# Nanobody mutations against a DUF488 domain-containing protein

Target, a DUF488 domain-containing protein: MIKLKRVYDKASPDDGLRILVERLWPRGIKKENAKIDLWFKEVAPSNELRKWFSHDPKKWLEFKEKYYEELNKNREAIEKLLDIVKNKKDVTLIYSSKDKEHNNAVALKEYLENFL

Starting nanobody, numbered sequentially along the chain: QVQLQESGGGLVQPGGSLRLSCAASGYSISRSITNWVRQAPGEGREWVSGIIARSGSTYYADSVKGRFTIARDNVKNTLYLLMDSLKSDDTAVYYCARLKPDISTLTVTTYWGQGTQVTVSS

The two are predicted to dock like this:
């Protein structure tokens, strides 16, 4: 099961393996307190793409197109993440954005499930 | 070949309801990235709603949240958009769109239906 949770929300044992999918470490969170099992910044969208999107829901389809092009070019990272998801009961993709519906983790989950 | 065919649009009064259908062929909608997108006259495309394949979780643009419901029928290979409490701002051509990432060819292809017109006018 691929779950999504904001890094500022409380961690739960039900989260399973907690994977941070942001390029930069979240502000105000010490690594020892974050309960992040893997910081997998290789699958985060590029800084240029993130700035272009600016969390504009009208651009959401275009954002996904561009982001998936970036993910396609990172085959090794994607194969590793698919293997983790197939072999773990629960995996939670951790994101920092306050937009819970239009963020890179939502798009990444959709991408991974397309290959499962 | 991949084909998407929208239907169910029409003229409706404010506060009315419509059900849009997107019949898909050439791929399985249950395992694919398929979304509803709309385009009003003179405006760019606006993402409306999506459904996440494995979890079945649904998500919506803020402008339609609470009024629209996305659903799918895996037997009929069809995506639906149930639209309630329609407003004039909902007037647009509605498309379903499939995003197909292909990591082996490093491509992302977007397949579009022909669209179905929804007009909300008093």
């Amino acid at each position: 099961m691929i779950k999504l949770k904001r890094v500022y929300d409380k961690a739960s044992p039900d989260d399973g393996l907690r994977i941070l999918v942001e390029r930069l470490w979240p502000r105000g969170i010490k690594k020892e307190n974050a309960k992040i099992d893997l910081w997998f910044k290789e699958v985060a969208p590029s800084n240029e793409l993130r700035k272009w999107f600016s969390h504009d829901p009208k651009k959401w389809l275009e954002f996904k197109e561009k982001y998936y092009e970036e993910l396609n070019k990172n085959r090794e990272a994607i194969e590793k993440l698919l293997d983790i998801v197939k072999n773990k009961k629960d995996v939670t993709l951790i994101y920092s954005s306050k937009d819970k519906e239009h963020n890179n983790a939502v798009a990444l989950k959709e991408y991974l499930e397309n290959f499962l | 070949q991949v084909q998407l065919q929208e239907s169910g649009g029409g003229l409706v009064q404010p506060g009315g309801s419509l059900r849009l259908s997107c019949a898909a062929s050439g791929y399985s909608i249950s395992r694919s990235i398929t979304n509803w997108v709309r385009q009003a006259p003179g405006e760019g495309r606006e993402w409306v709603s999506g459904i996440i394949a494995r979890s079945g979780s649904t998500y919506y643009a803020d402008s339609v949240k609470g009024r629209f419901t996305i659903a799918r029928d895996n037997v009929k290979n069809t995506l639906y958009l149930l639209m309630d409490s329609l407003k004039s701002d909902d007037t647009a051509v509605y498309y379903c769109a499939r995003l197909k990432p292909d990591i082996s060819t490093l491509t992302v292809t977007t397949y579009w239906g022909q669209g179905t017109q929804v007009t909300v006018s008093s």

The structures and binding effects described here, however plausible, are computed rather than measured.

1. S104G removes the side chain of a CDR3 serine that grazes target Arg75. In our computational screen, the mutation is predicted to leave binding about unchanged, and it is not kept. Gly104 stays at the margin, although binder Ile103 loses contact with target Asn72. The hydroxyl probably contributes little.

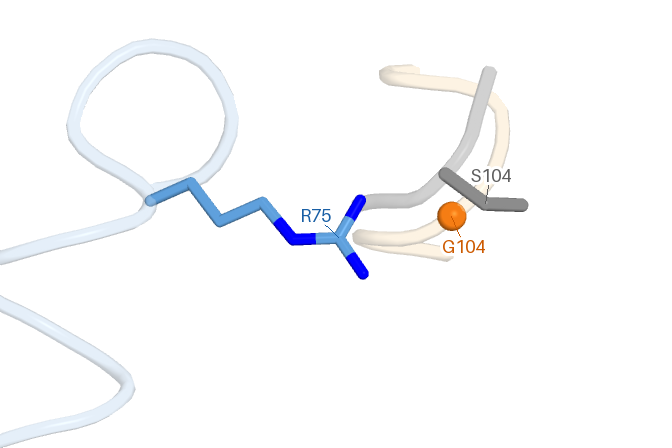
S104G beside target Arg75, with the old side chain in gray, the new residue in orange and target residues in blue. Here and below, any dashes link polar atoms that lie close in one sampled model; the text follows the consensus of the predictions, so the two can differ.

2. V108Y enlarges a CDR3 valine that rests against target Tyr68 and Glu69. Incorporating it is expected to reduce affinity sharply. The variant has no reliable modelled pose, so its contacts are unknown, but the ring may be too large for the space valine fills.

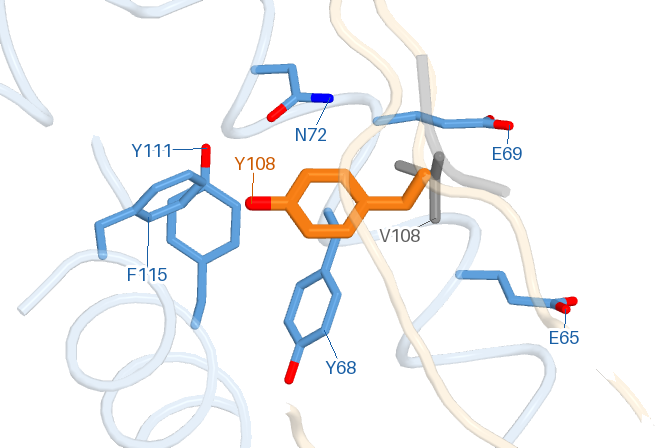
V108Y overlaid on the parent pose, near target Tyr68, Glu69 and Asn72.

3. L99I moves the branch point of a CDR3 side chain lying among target Leu61, Lys64, Glu65 and Tyr68. Against the parent sequence, it is predicted to win on binding, and it is carried forward. Ile99 touches the same four residues, so the contacts do not explain the gain. Its shape may fit them more closely.

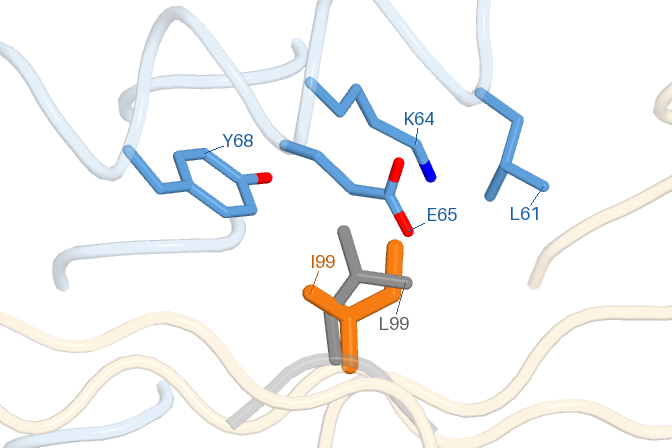
L99I among target Leu61, Lys64, Glu65 and Tyr68.

4. S57E adds a negative charge in CDR2, where serine only brushes target Lys109. The screen predicts essentially unchanged binding, and serine stays. Glu57 forms a salt bridge with that lysine, but the attraction may only repay the cost of taking both charges away from water.

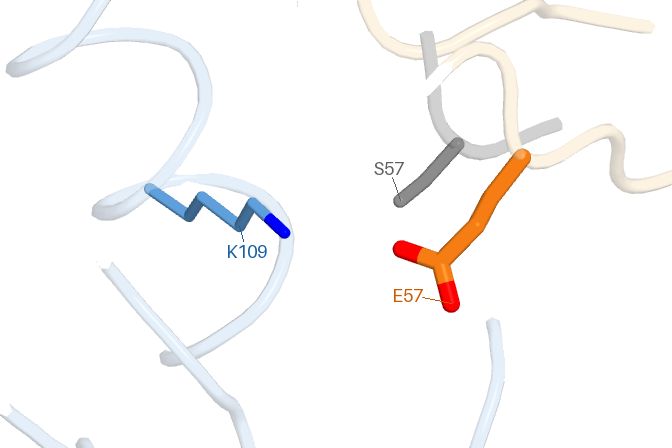
S57E beside target Lys109.

5. N35L replaces a CDR1 asparagine that hydrogen-bonds to target Lys64. This mutation is expected to lower affinity greatly. No dependable pose emerges. Leucine is similar in size but cannot accept a hydrogen bond, which suggests that the lysine needs a polar partner here.

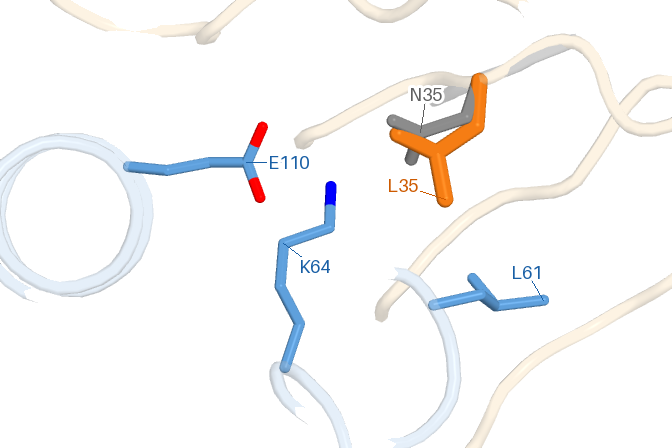
N35L overlaid on the parent pose, near target Leu61, Lys64 and Glu110.

6. D102F puts an aromatic ring in place of a CDR3 aspartate that hardly reaches target Asn72. Compared with the parent sequence, it loses heavily on predicted binding. Phe102 remains peripheral, binder Ile103 loses contact with target Asn72, and binder Asp62 sits near the like charge of target Glu101. The aspartate may help shape the loop.

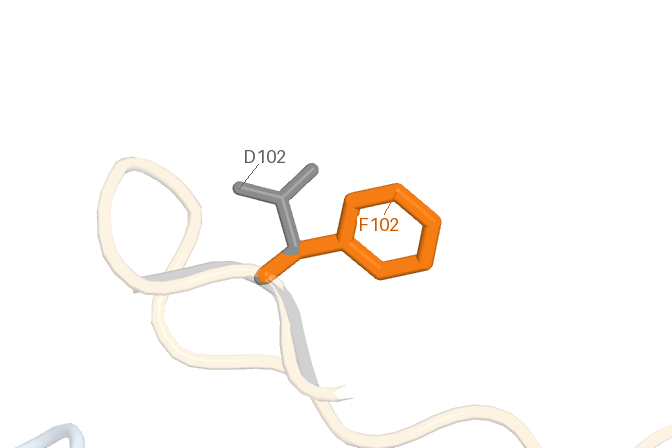
D102F, with no target residue close enough to draw.

7. I52W enlarges a CDR2 isoleucine that lies against target Lys109 and Glu110. In the screen, it is predicted to weaken binding. Trp52 keeps both contacts and adds target Val106, but binder Ile33, Arg54 and Tyr59 lose target Tyr68, Glu113 and Val106, respectively. Binder Asp62 again nears target Glu101. The ring seems to fit at its neighbors' expense.

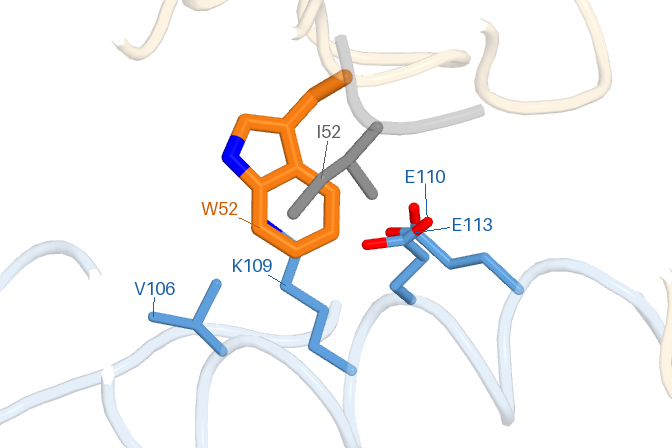
I52W with target Val106, Lys109, Glu110 and Glu113.

8. T110R introduces a positive charge at a CDR3 threonine that hydrogen-bonds to target Glu65. Incorporating it is predicted to cut affinity severely. Arg110 lies against that glutamate and forms a salt bridge, so the contacts alone do not account for the loss. Confining a long, well-hydrated side chain may cost more than the pairing returns.

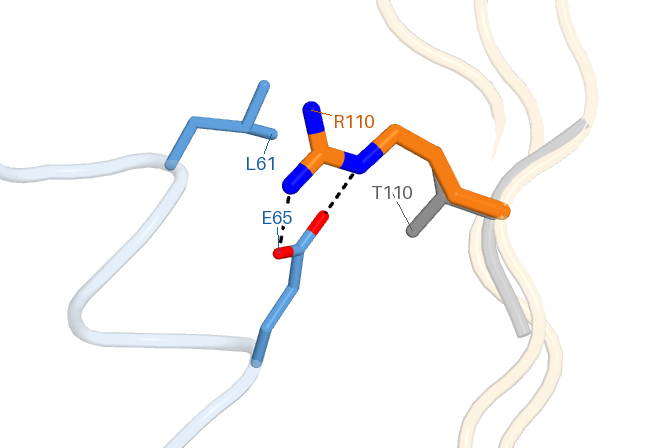
T110R with target Leu61 and Glu65.

9. I99K places a charge where the CDR3 isoleucine meets target Leu61, Lys64, Glu65 and Tyr68. Against the parent sequence, its modelled binding is far weaker. Lys99 retains only Tyr68, and the pose shifts: binder Leu106 gains target Arg75 and Glu79, while binder Asn35 loses its hydrogen bond to target Lys64. Despite its charged residues, this patch probably presents mostly nonpolar surface, better suited to leucine or isoleucine.

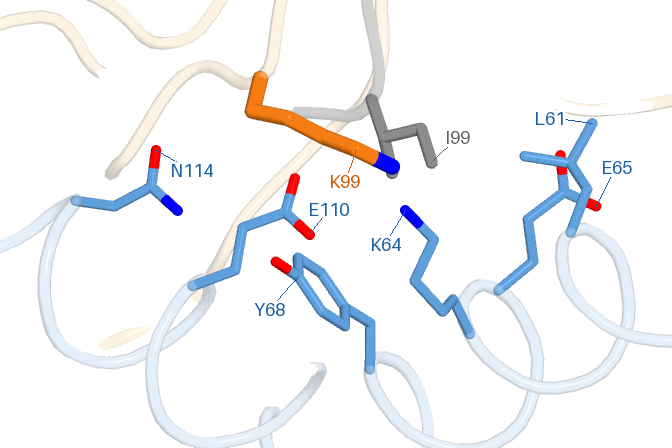
I99K among target Leu61, Lys64, Glu65 and Tyr68.

10. I103T makes a CDR3 residue smaller and more polar. The isoleucine contacts target Asn72, Arg75 and Ile78, with a backbone hydrogen bond to Arg75. The mutation is expected to bring a large drop in affinity. The variant cannot be placed with confidence, but threonine plausibly offers too little nonpolar surface to anchor the loop.

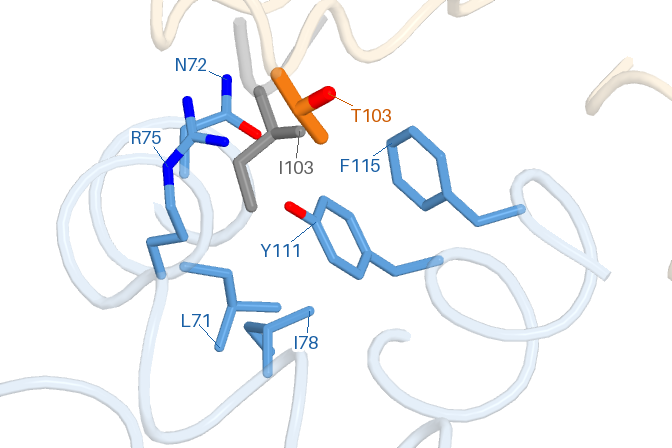
I103T overlaid on the parent pose, near target Asn72, Arg75 and Ile78.

11. V108N substitutes an amide for the CDR3 valine beside target Tyr68 and Glu69. Our screen predicts weaker binding. Asn108 hydrogen-bonds to the Glu69 backbone, and binder Tyr59 to target Lys64, but valine's packing disappears and binder Pro101 loses target Asn114. Together with step 2, this suggests a preference for a compact nonpolar side chain.

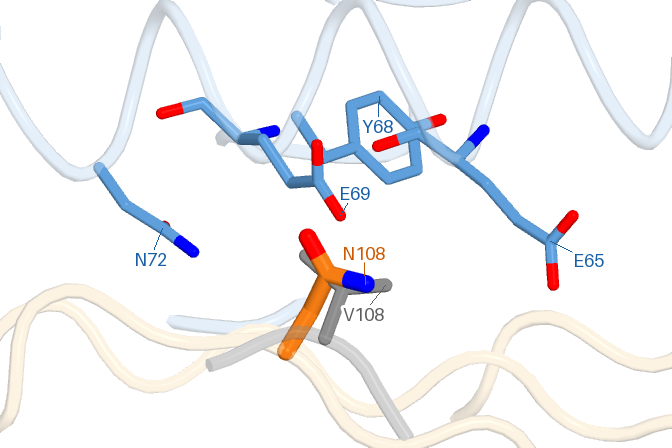
V108N with target Glu65, Tyr68, Glu69 and Asn72.

12. I33L reshapes a CDR1 side chain that touches target Tyr68, Glu110 and Asn114. Incorporating it is predicted to reduce affinity. Leu33 keeps the first two contacts, and binder Val37 parts from target Leu61. Leucine branches farther from the backbone, where its bulk may disturb how the nanobody sits.

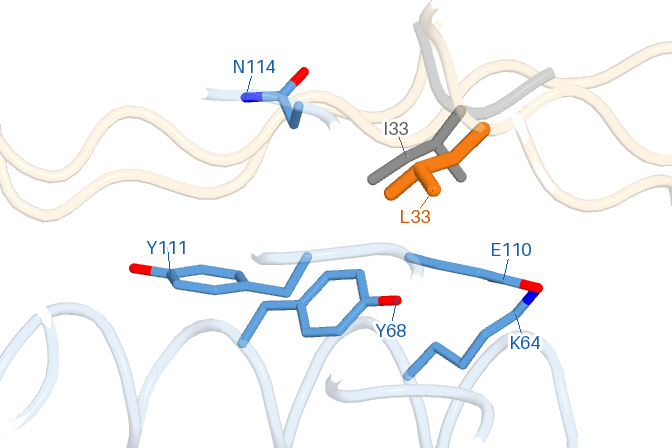
I33L near target Tyr68, Glu110 and Asn114.

13. P101F replaces a CDR3 proline nestled among target Tyr68, Tyr111, Asn114 and Phe115. It falls far behind the parent sequence in predicted binding. No trustworthy pose is found. Phenylalanine may overfill this aromatic pocket, and it also removes proline's restraint on the backbone.

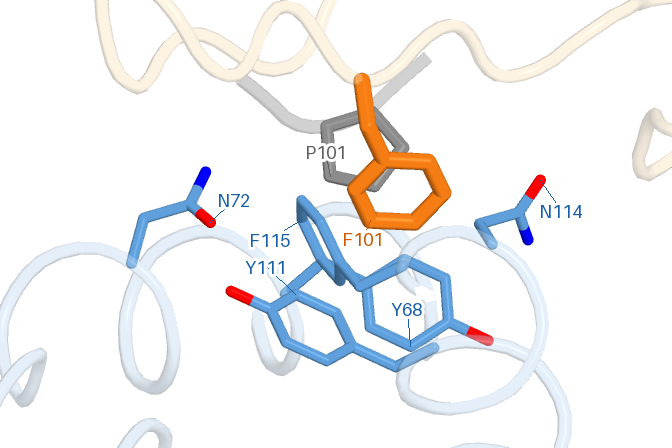
P101F with target Tyr68, Tyr111, Asn114 and Phe115.

14. I33A trims the CDR1 isoleucine that contacts target Tyr68, Glu110 and Asn114. In the screen, it is predicted to strengthen binding, and it joins L99I in the parent sequence. Ala33 touches only Glu110, and binder Ile52, Arg54 and Tyr59 give up some contacts. However, framework Trp47 gains packing with target Pro57 and a backbone-to-backbone hydrogen bond with target Lys58, while binder Tyr59 reaches target Trp60. The smaller side chain may let the nanobody settle in a way that neither isoleucine nor leucine allows.

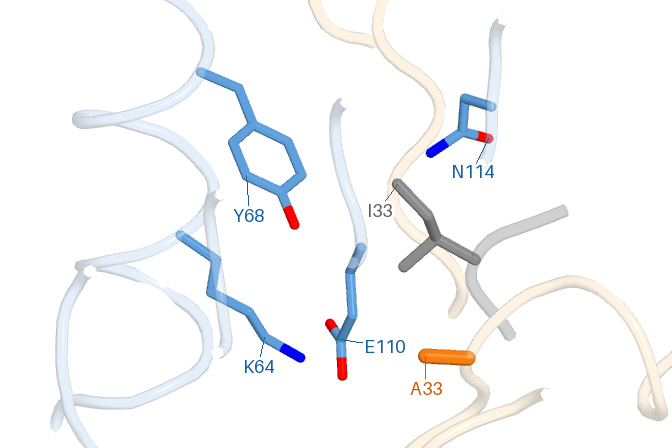
I33A with target Lys64, Tyr68, Glu110 and Asn114.

15. P101V puts a similarly sized residue in place of the CDR3 proline that meets target Tyr68, Tyr111, Asn114 and Phe115. This mutation is expected to lower affinity. Val101 keeps the aromatic contacts but loses Asn114, and binder Tyr59 loses target Trp60, His102 and a hydrogen bond to Glu110. Proline's shape and rigidity therefore seem to matter as well as its size.

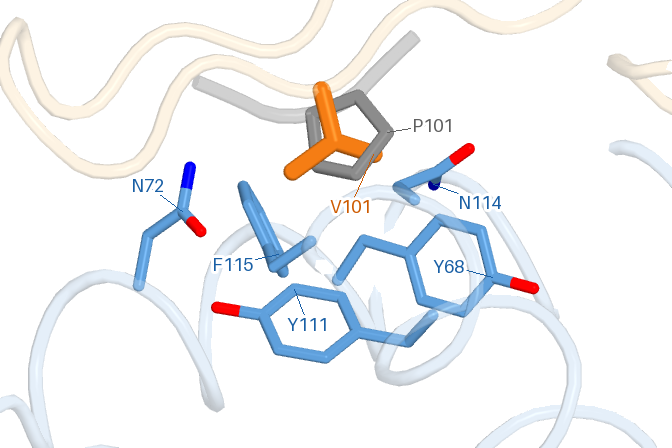
P101V with target Tyr68, Tyr111, Asn114 and Phe115.

16. K100G removes a CDR3 side chain that has no lasting contact with the target. Against the parent sequence, it is predicted to lose on binding by a wide margin. Gly100 also lacks a stable contact, while binder Asn35, Trp47 and Arg54 lose target Leu61, Pro57 and Glu113, respectively. The effect appears indirect, perhaps because glycine loosens the loop between binder Ile99 and Pro101.

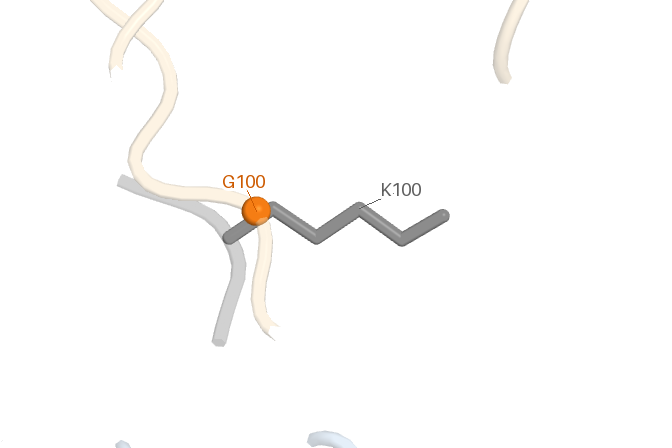
K100G, with no target residue close enough to draw.

The best design overall is I33A+L99I, with far better predicted binding than the starting nanobody and a confidently modelled interface.

Final sequence: QVQLQESGGGLVQPGGSLRLSCAASGYSISRSATNWVRQAPGEGREWVSGIIARSGSTYYADSVKGRFTIARDNVKNTLYLLMDSLKSDDTAVYYCARIKPDISTLTVTTYWGQGTQVTVSS

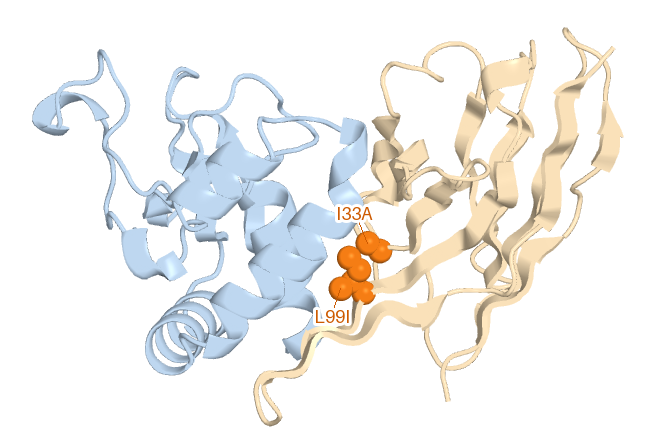
The final complex, with the target in pale blue, the nanobody in pale orange and the I33A+L99I side chains as orange spheres.

On this largely helical target surface, the predictions favor closely fitted nonpolar side chains in CDR3. Binder Ile99 covers the patch around target Leu61 and Tyr68, and binder Pro101 occupies the pocket lined by target Tyr68, Tyr111 and Phe115. Binder Ile103 meets target Arg75, Ile78 and Phe115, while binder Val108 lies against target Tyr68 and Glu69. Framework Val37, Trp47 and Trp112, with CDR2 Tyr59, extend the interface around target Trp60 and Leu61.

The predictions also favor short, neutral hydrogen-bonding partners for two target charges, binder Asn35 for Lys64 and binder Thr110 for Glu65, along with a small residue at binder position 33. They argue against large rings at binder positions 52, 101 and 108, positive charge at 99 or 110, and polar replacements at 103 or 108. They favor keeping binder Lys100 and Asp102, which may support the loop despite little target contact. Neither added salt bridge improves predicted binding, so fit and loop shape appear to matter more here than extra charge pairs.